The target is a YolD-like family protein from Bacillaceae.

Target sequence: EWNRIIFEAMEFASYLSIQYIHNYRLYHIIGRVHYYDQLNKTLRFKEKDSGKIHYIHVSSIKDIKTAPSSP

Starting minibinder sequence: MSPKQEFERRLSFYQAKAAEYQRLLDSGRPSPKDVNVARDQLRAINFQLSKLPSKPFSPKEKKELKNVLLKLKAIVESVLRLAEALAQ

A model of the two together, with the target as the first chain:
Amino acid sequence: EWNRIIFEAMEFASYLSIQYIHNYRLYHIIGRVHYYDQLNKTLRFKEKDSGKIHYIHVSSIKDIKTAPSSP
Amino acid sequence: MSPKQEFERRLSFYQAKAAEYQRLLDSGRPSPKDVNVARDQLRAINFQLSKLPSKPFSPKEKKELKNVLLKLKAIVESVLRLAEALAQ
Repeated sequence: EWNRIIFEAMEFASYLSIQYIHNYRLYHIIGRVHYYDQLNKTLRFKEKDSGKIHYIHVSSIKDIKTAPSSP
Repeated sequence: MSPKQEFERRLSFYQAKAAEYQRLLDSGRPSPKDVNVARDQLRAINFQLSKLPSKPFSPKEKKELKNVLLKLKAIVESVLRLAEALAQ
């Protein structure tokens, strides 16, 4: 289910809203998936405003949604 | 959505994006934000080109999508070249 959302967003350069757990904290970021490393089940995710790259393991994800269209 | 509807959605999307980036190129003034978005778009185009052979579209539909994606790619690359020239 989430694999389809991730791949479609990669194809269309769509923004995703991801909620994930890291170090016992819930994070909520908006950005684009640059790459999905399926072997390591890790997303290379570029945050919209900051441009910061986050490496997010799929198992840590609590929710993925499409975000509103870009500016 | 049927494969035909999906084909039409993708074709329309890429044509609209090509027009959008053509207007950006014609403006002569891509912002740093525009450049970052253009780089992300280029990554997405290359990913789509790599996945296109495996999509459940007809050979004719795949050819049409490939042609428009290559056109879009060329325009996006021109935006990036313009941005590089302006940075010098």

All structures and binding outcomes here are computed predictions, and none comes from an experiment.

The starting binder has no reliably modelled position on the target, so its Lys51, in helix 2, has no assignable contacts. Is swapping lysine 51 to arginine a gain or a loss for binding?

A predicted gain, and this variant becomes the current lead. Arg51 rests against the target's Phe7 and forms a salt bridge with its Glu11. The charge is unchanged, so the benefit probably comes from arginine's broad, flat tip, which suits both an aromatic ring and a carboxylate.

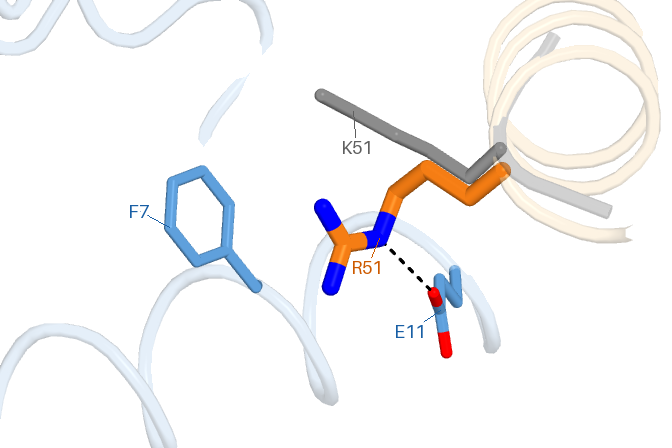
Lysine 51 to arginine, with the old side chain in gray, the new one in orange, and target Phe7 and Glu11 in blue. These views use one predicted model apiece and draw its polar contacts as dashes; the description keeps to bonds found in a majority of the models.

The binder's Phe47, a turn earlier, lies against target Phe7, Met10 and Glu11. Is the binder worse than the current lead after swapping phenylalanine 47 to glycine?

Yes, it is predicted to bind far worse, and Phe47 stays. The variant cannot be placed on the target with any certainty. Glycine likely leaves this patch uncovered, and its flexibility may also weaken helix 2.

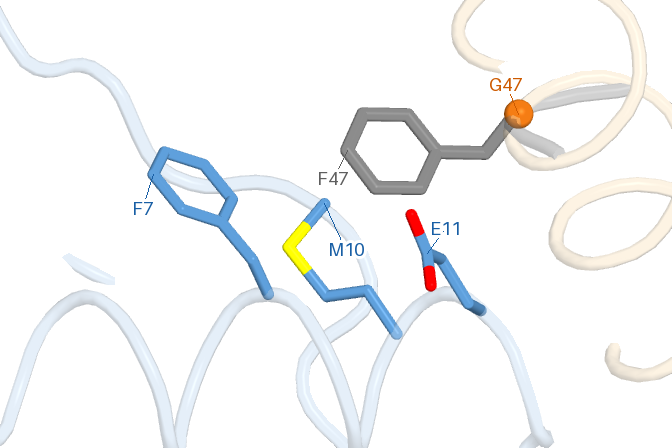
Phenylalanine 47 to glycine, overlaid on the earlier design's pose, with target Phe7, Met10 and Glu11.

Arg43, in binder helix 2, leans on target His34 and sits near the similarly charged target Arg44. Does arginine 43 to glutamine improve recognition?

No; computed recognition is about the same, so the lead keeps arginine. Gln43 still touches His34 and hydrogen bonds to its backbone. Elsewhere, binder Tyr14 replaces binder Gln48 in bonding to the backbone of target Glu11. These changes seem to balance out.

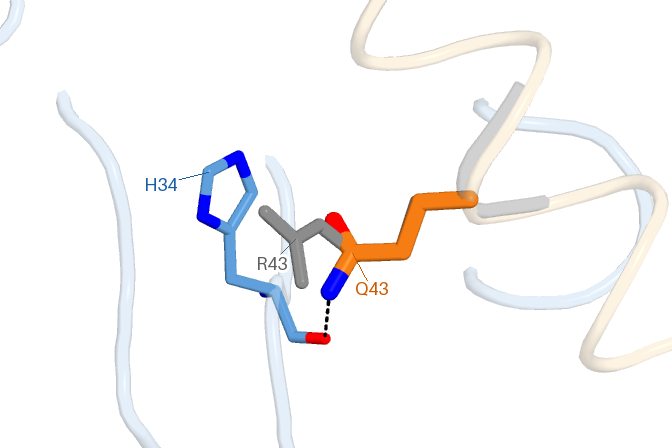
Arginine 43 to glutamine, beside target His34.

Val37, in the same helix, only grazes target Arg32. What is the call on valine 37 to asparagine: keep, cut or indifferent?

Keep; predicted binding improves greatly, making this the current lead. Asn37 hydrogen bonds to Arg32, and binder Arg43 gains a hydrogen bond to target His34, although binder Gln48 loses its bond to the target's Glu11 backbone. The amide probably helps by offering arginine an acceptor that valine lacks.

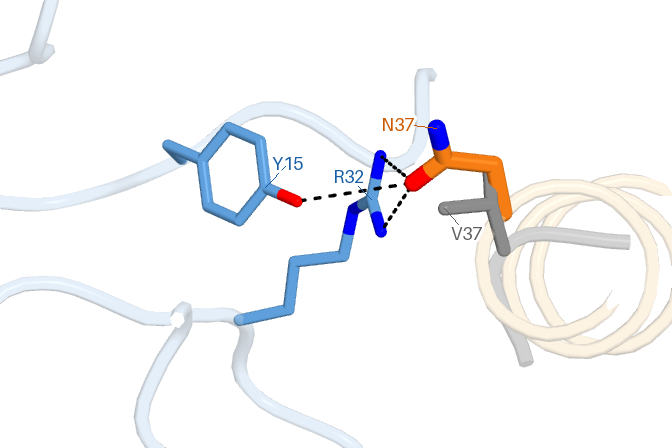
Valine 37 to asparagine, with target Tyr15 and Arg32.

A turn along, binder Asp40 lies against target Arg32, forms salt bridges with it and target Lys46, and hydrogen bonds to target His34. What does aspartate 40 to glutamine do to affinity?

It sharply reduces predicted affinity, so Asp40 remains. No trustworthy bound arrangement emerges. A longer, neutral side chain presumably cannot replace a compact negative charge between two positive partners.

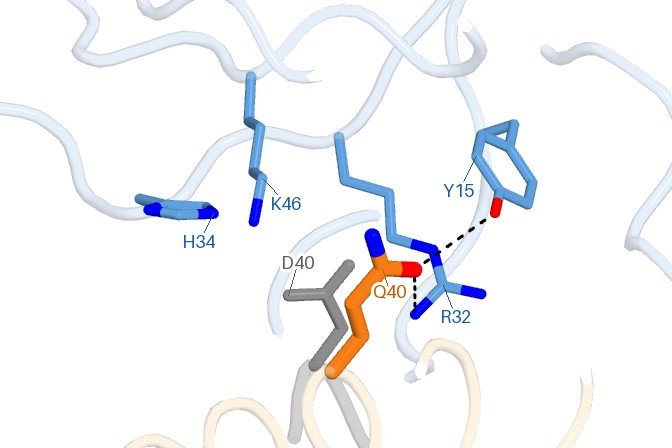
Aspartate 40 to glutamine, among target Tyr15, Arg32, His34 and Lys46.

The binder's neighboring Gln41 just brushes target Phe12 and Ala13. Would you count glutamine 41 to leucine as a gain or a loss?

A large loss in the prediction, and the swap is dropped. The binder no longer settles convincingly on the target. Glutamine's faint contacts do not explain this, though branched leucine may fit the space poorly.

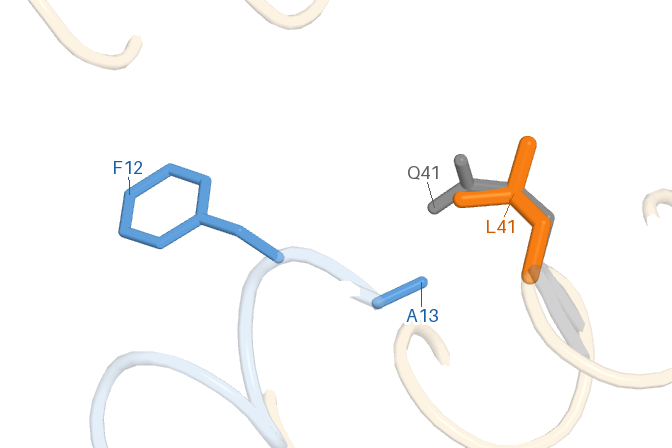
Glutamine 41 to leucine, overlaid on the earlier design's pose, with target Phe12 and Ala13.

In the current lead, Asn37 hydrogen bonds to target Arg32. Does asparagine 37 to alanine make a worse binder?

Yes, modelled binding is much worse, and asparagine stays. Where the binder sits becomes uncertain. Alanine favors helices, but its methyl group cannot hydrogen bond, which suggests that the link to Arg32 matters more.

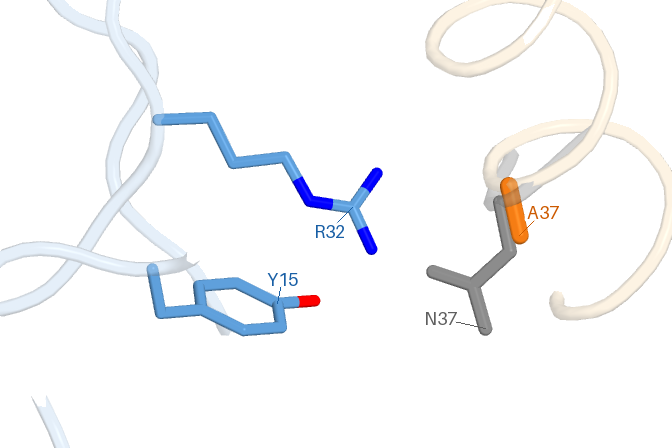
Asparagine 37 to alanine, near target Tyr15 and Arg32.

Aspartate has nearly the shape of the binder's Asn37, which bonds to target Arg32, but carries a negative charge. Does asparagine 37 to aspartate improve recognition?

No, predicted recognition worsens greatly, and the lead is unchanged. Asp37 makes no lasting target contact, and binder Asn36 loses its hydrogen bond to target Lys46. A nearby arginine does not guarantee a salt bridge; perhaps another acid so close to binder Asp40 disturbs the polar network.

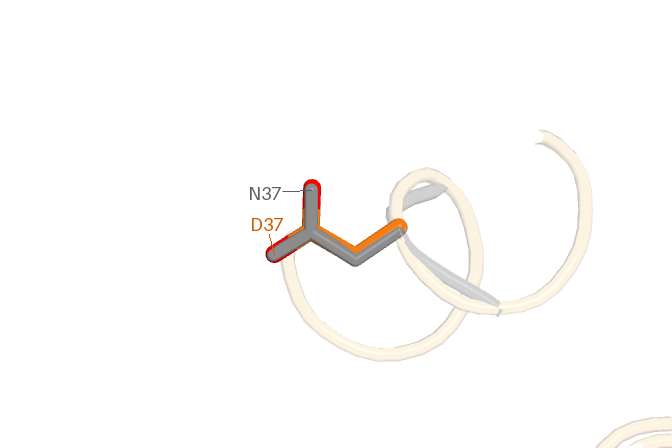
Asparagine 37 to aspartate, with the old binder overlaid on the new pose and no target residue near enough to draw.

Asn36, also in binder helix 2, hydrogen bonds to target Lys46. Is asparagine 36 to glutamate one to keep, one to cut, or indifferent?

Indifferent; computed binding is about level, and Asn36 is retained. Glu36 lies along Lys46 and forms a salt bridge with it, but binder Arg43 loses its hydrogen bond to target His34. One change may offset the other.

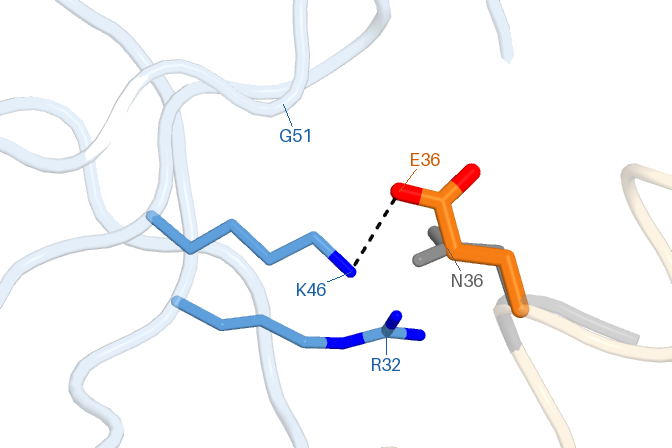
Asparagine 36 to glutamate, with target Arg32, Lys46 and Gly51.

Returning to binder Asn37 and its hydrogen bond with target Arg32, how does asparagine 37 to threonine affect affinity?

It lowers the expected affinity, so the swap is set aside. Thr37 scarcely reaches Arg32, and the hydrogen bonds from binder Asn36 to target Lys46 and from binder Arg43 to target His34 disappear. Polarity alone seems insufficient, as threonine's hydroxyl may sit too near the backbone.

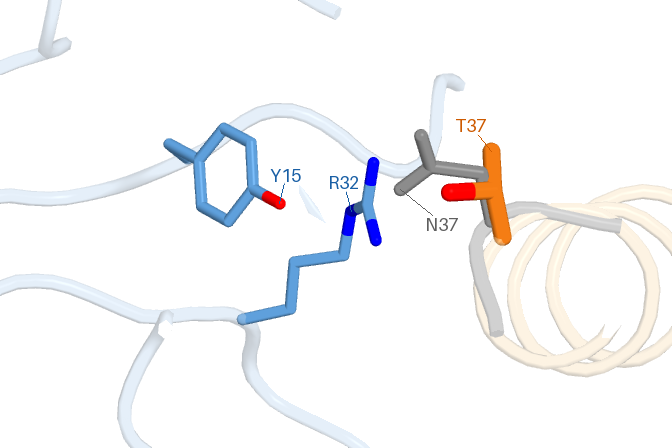
Asparagine 37 to threonine, beside target Tyr15 and Arg32.

Ala18, in binder helix 1, has no consistent contact with the target. Is alanine 18 to valine a gain or a loss?

Seemingly neither; the prediction is a wash, and alanine stays. Val18 finds no regular partner either, so its extra bulk probably falls outside the interface.

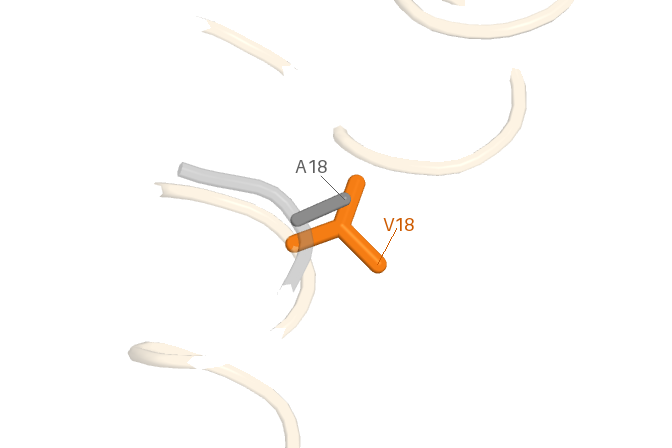
Alanine 18 to valine, with no target residue close enough to show.

Ala44, in binder helix 2, nestles against target Ala13. Is the binder worse off after alanine 44 to tyrosine?

Yes, it is expected to bind far worse, so the lead keeps Ala44. The variant has no dependable bound position. Two touching alanines imply a close approach, likely leaving no room for an aromatic ring.

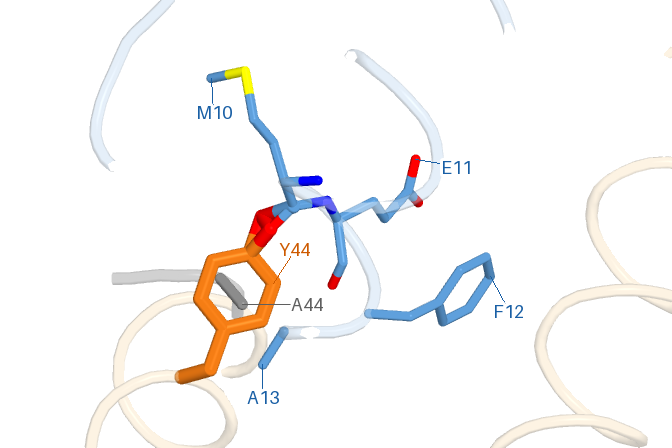
Alanine 44 to tyrosine, with target Met10, Glu11, Phe12 and Ala13.

With Asn37 in the lead, binder Arg43 both touches target His34 and hydrogen bonds to it. Does arginine 43 to glutamine improve recognition in this setting?

No, modelled recognition worsens, and Arg43 remains. Gln43 again rests on His34 and bonds to its backbone. The swap was neutral earlier, but it now removes a hydrogen bond that arginine did not make then, which may explain the difference.

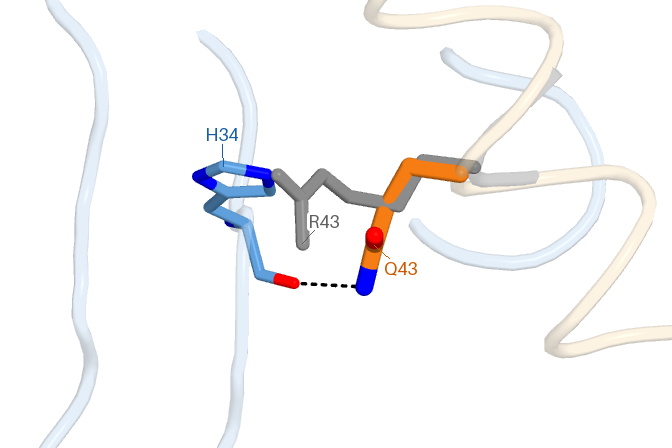
Arginine 43 to glutamine in the Asn37 binder, next to target His34.

Given the hydrogen bond from binder Asn36 to target Lys46, what is the verdict on asparagine 36 to tyrosine: keep, cut or indifferent?

Cut; predicted binding worsens. Tyr36 presses against Lys46 and hydrogen bonds to the backbone of target Glu47. Asparagine and glutamate both give Lys46 a polar partner, and tyrosine's contacts apparently do not make up for losing that.

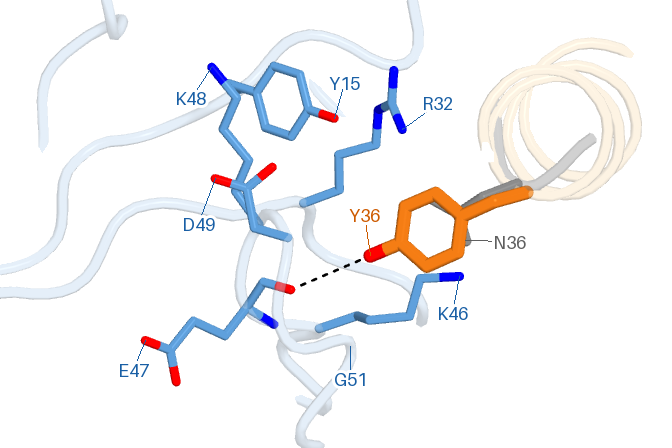
Asparagine 36 to tyrosine, with target residues including Arg32, Lys46 and Glu47.

Gln48, in binder helix 2, sits against target Glu11. What does glutamine 48 to methionine do to affinity?

It raises predicted affinity, and this variant becomes the current lead. Met48 rests against the same Glu11, so the contacts alone do not explain the gain. Since the glutamine had already lost its hydrogen bond there, methionine may fill the space without the cost of burying an unpaired amide.

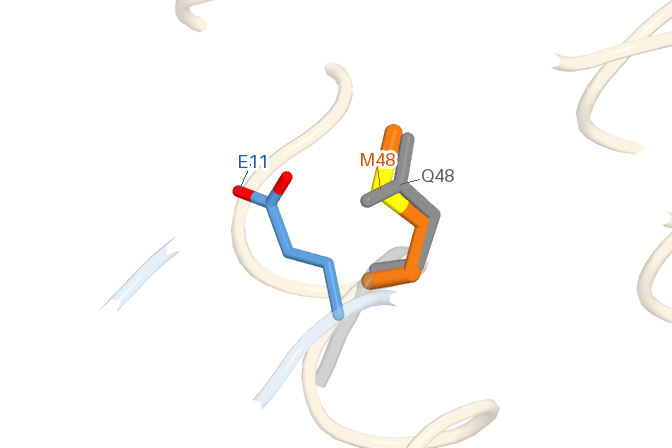
Glutamine 48 to methionine, beside target Glu11.

Lys55, in the binder loop after helix 2, forms a salt bridge with target Glu11. Does lysine 55 to glutamine come out as a gain or a loss?

A computed loss, so lysine stays. Gln55 makes only glancing contact with Glu11. The likely cause is the missing charge attraction, which a neutral amide cannot supply.

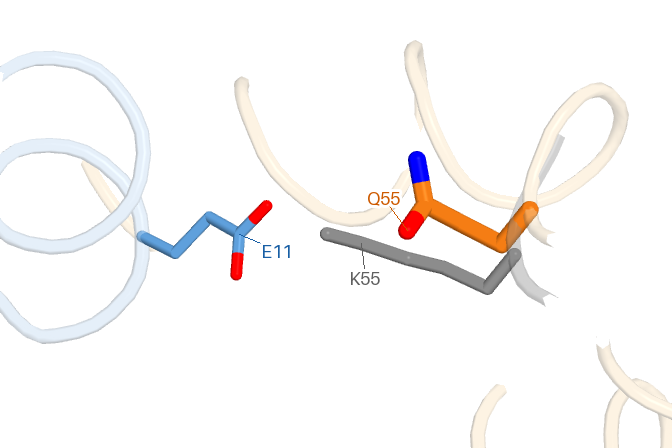
Lysine 55 to glutamine, near target Glu11.

Binder Gln41 still skims target Phe12 and Ala13. Does glutamine 41 to methionine leave the binder worse than the current lead?

No, it is predicted to bind about the same, and Gln41 is kept. Met41 touches the same pair just as lightly. Methionine is nonpolar like leucine but slender and flexible, so leucine's earlier loss may reflect shape more than polarity.

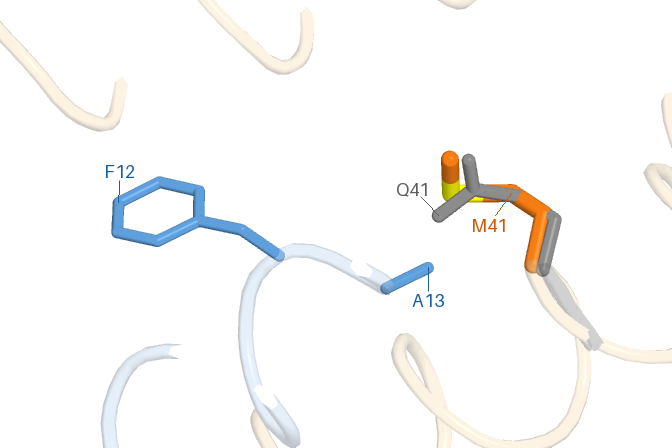
Glutamine 41 to methionine, with target Phe12 and Ala13.

The best design overall carries lysine 51 to arginine, valine 37 to asparagine and glutamine 48 to methionine. It is predicted to bind far better than the start, with a confidently modelled interface.

Final sequence: MSPKQEFERRLSFYQAKAAEYQRLLDSGRPSPKDVNNARDQLRAINFMLSRLPSKPFSPKEKKELKNVLLKLKAIVESVLRLAEALAQ

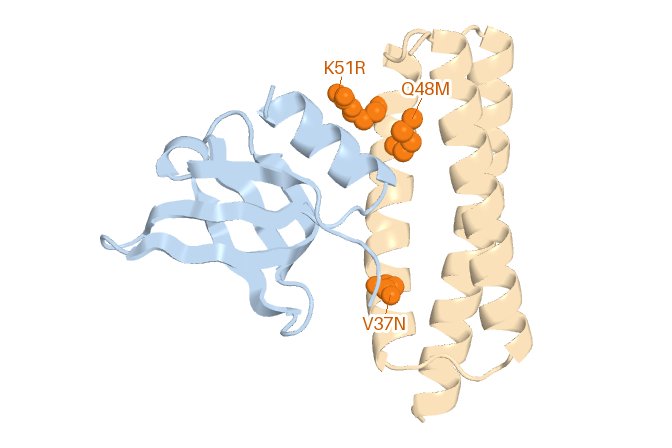
The whole final complex, with the target in pale blue, the binder in pale orange and the side chains that differ from the start as orange spheres.

What, then, does this target want from a binder?

Facing the target's strand residues Arg32, His34 and Lys46, the predictions favor a polar network from helix 2: aspartate at 40, neutral asparagine at 37, arginine at 43, and asparagine or glutamate at 36.

Along the target's helix, they favor the binder's aromatic Phe47 over Phe7, Met10 and Glu11, with nonpolar methionine at 48 and the positive Arg51 and Lys55 gathered around that glutamate. Small alanine at 44 suits the close approach to target Ala13. From binder helix 1, Arg9 and Arg10 pair with target Glu8 and Glu11 and join binder Phe13 and Tyr14 around target Phe12, though no variant tests these contacts.

The predictions argue against removing the binder's ring at 47 or its charge at 40 or 55, and against tyrosine at 36 or 44, leucine at 41, and valine, alanine, aspartate or threonine at 37.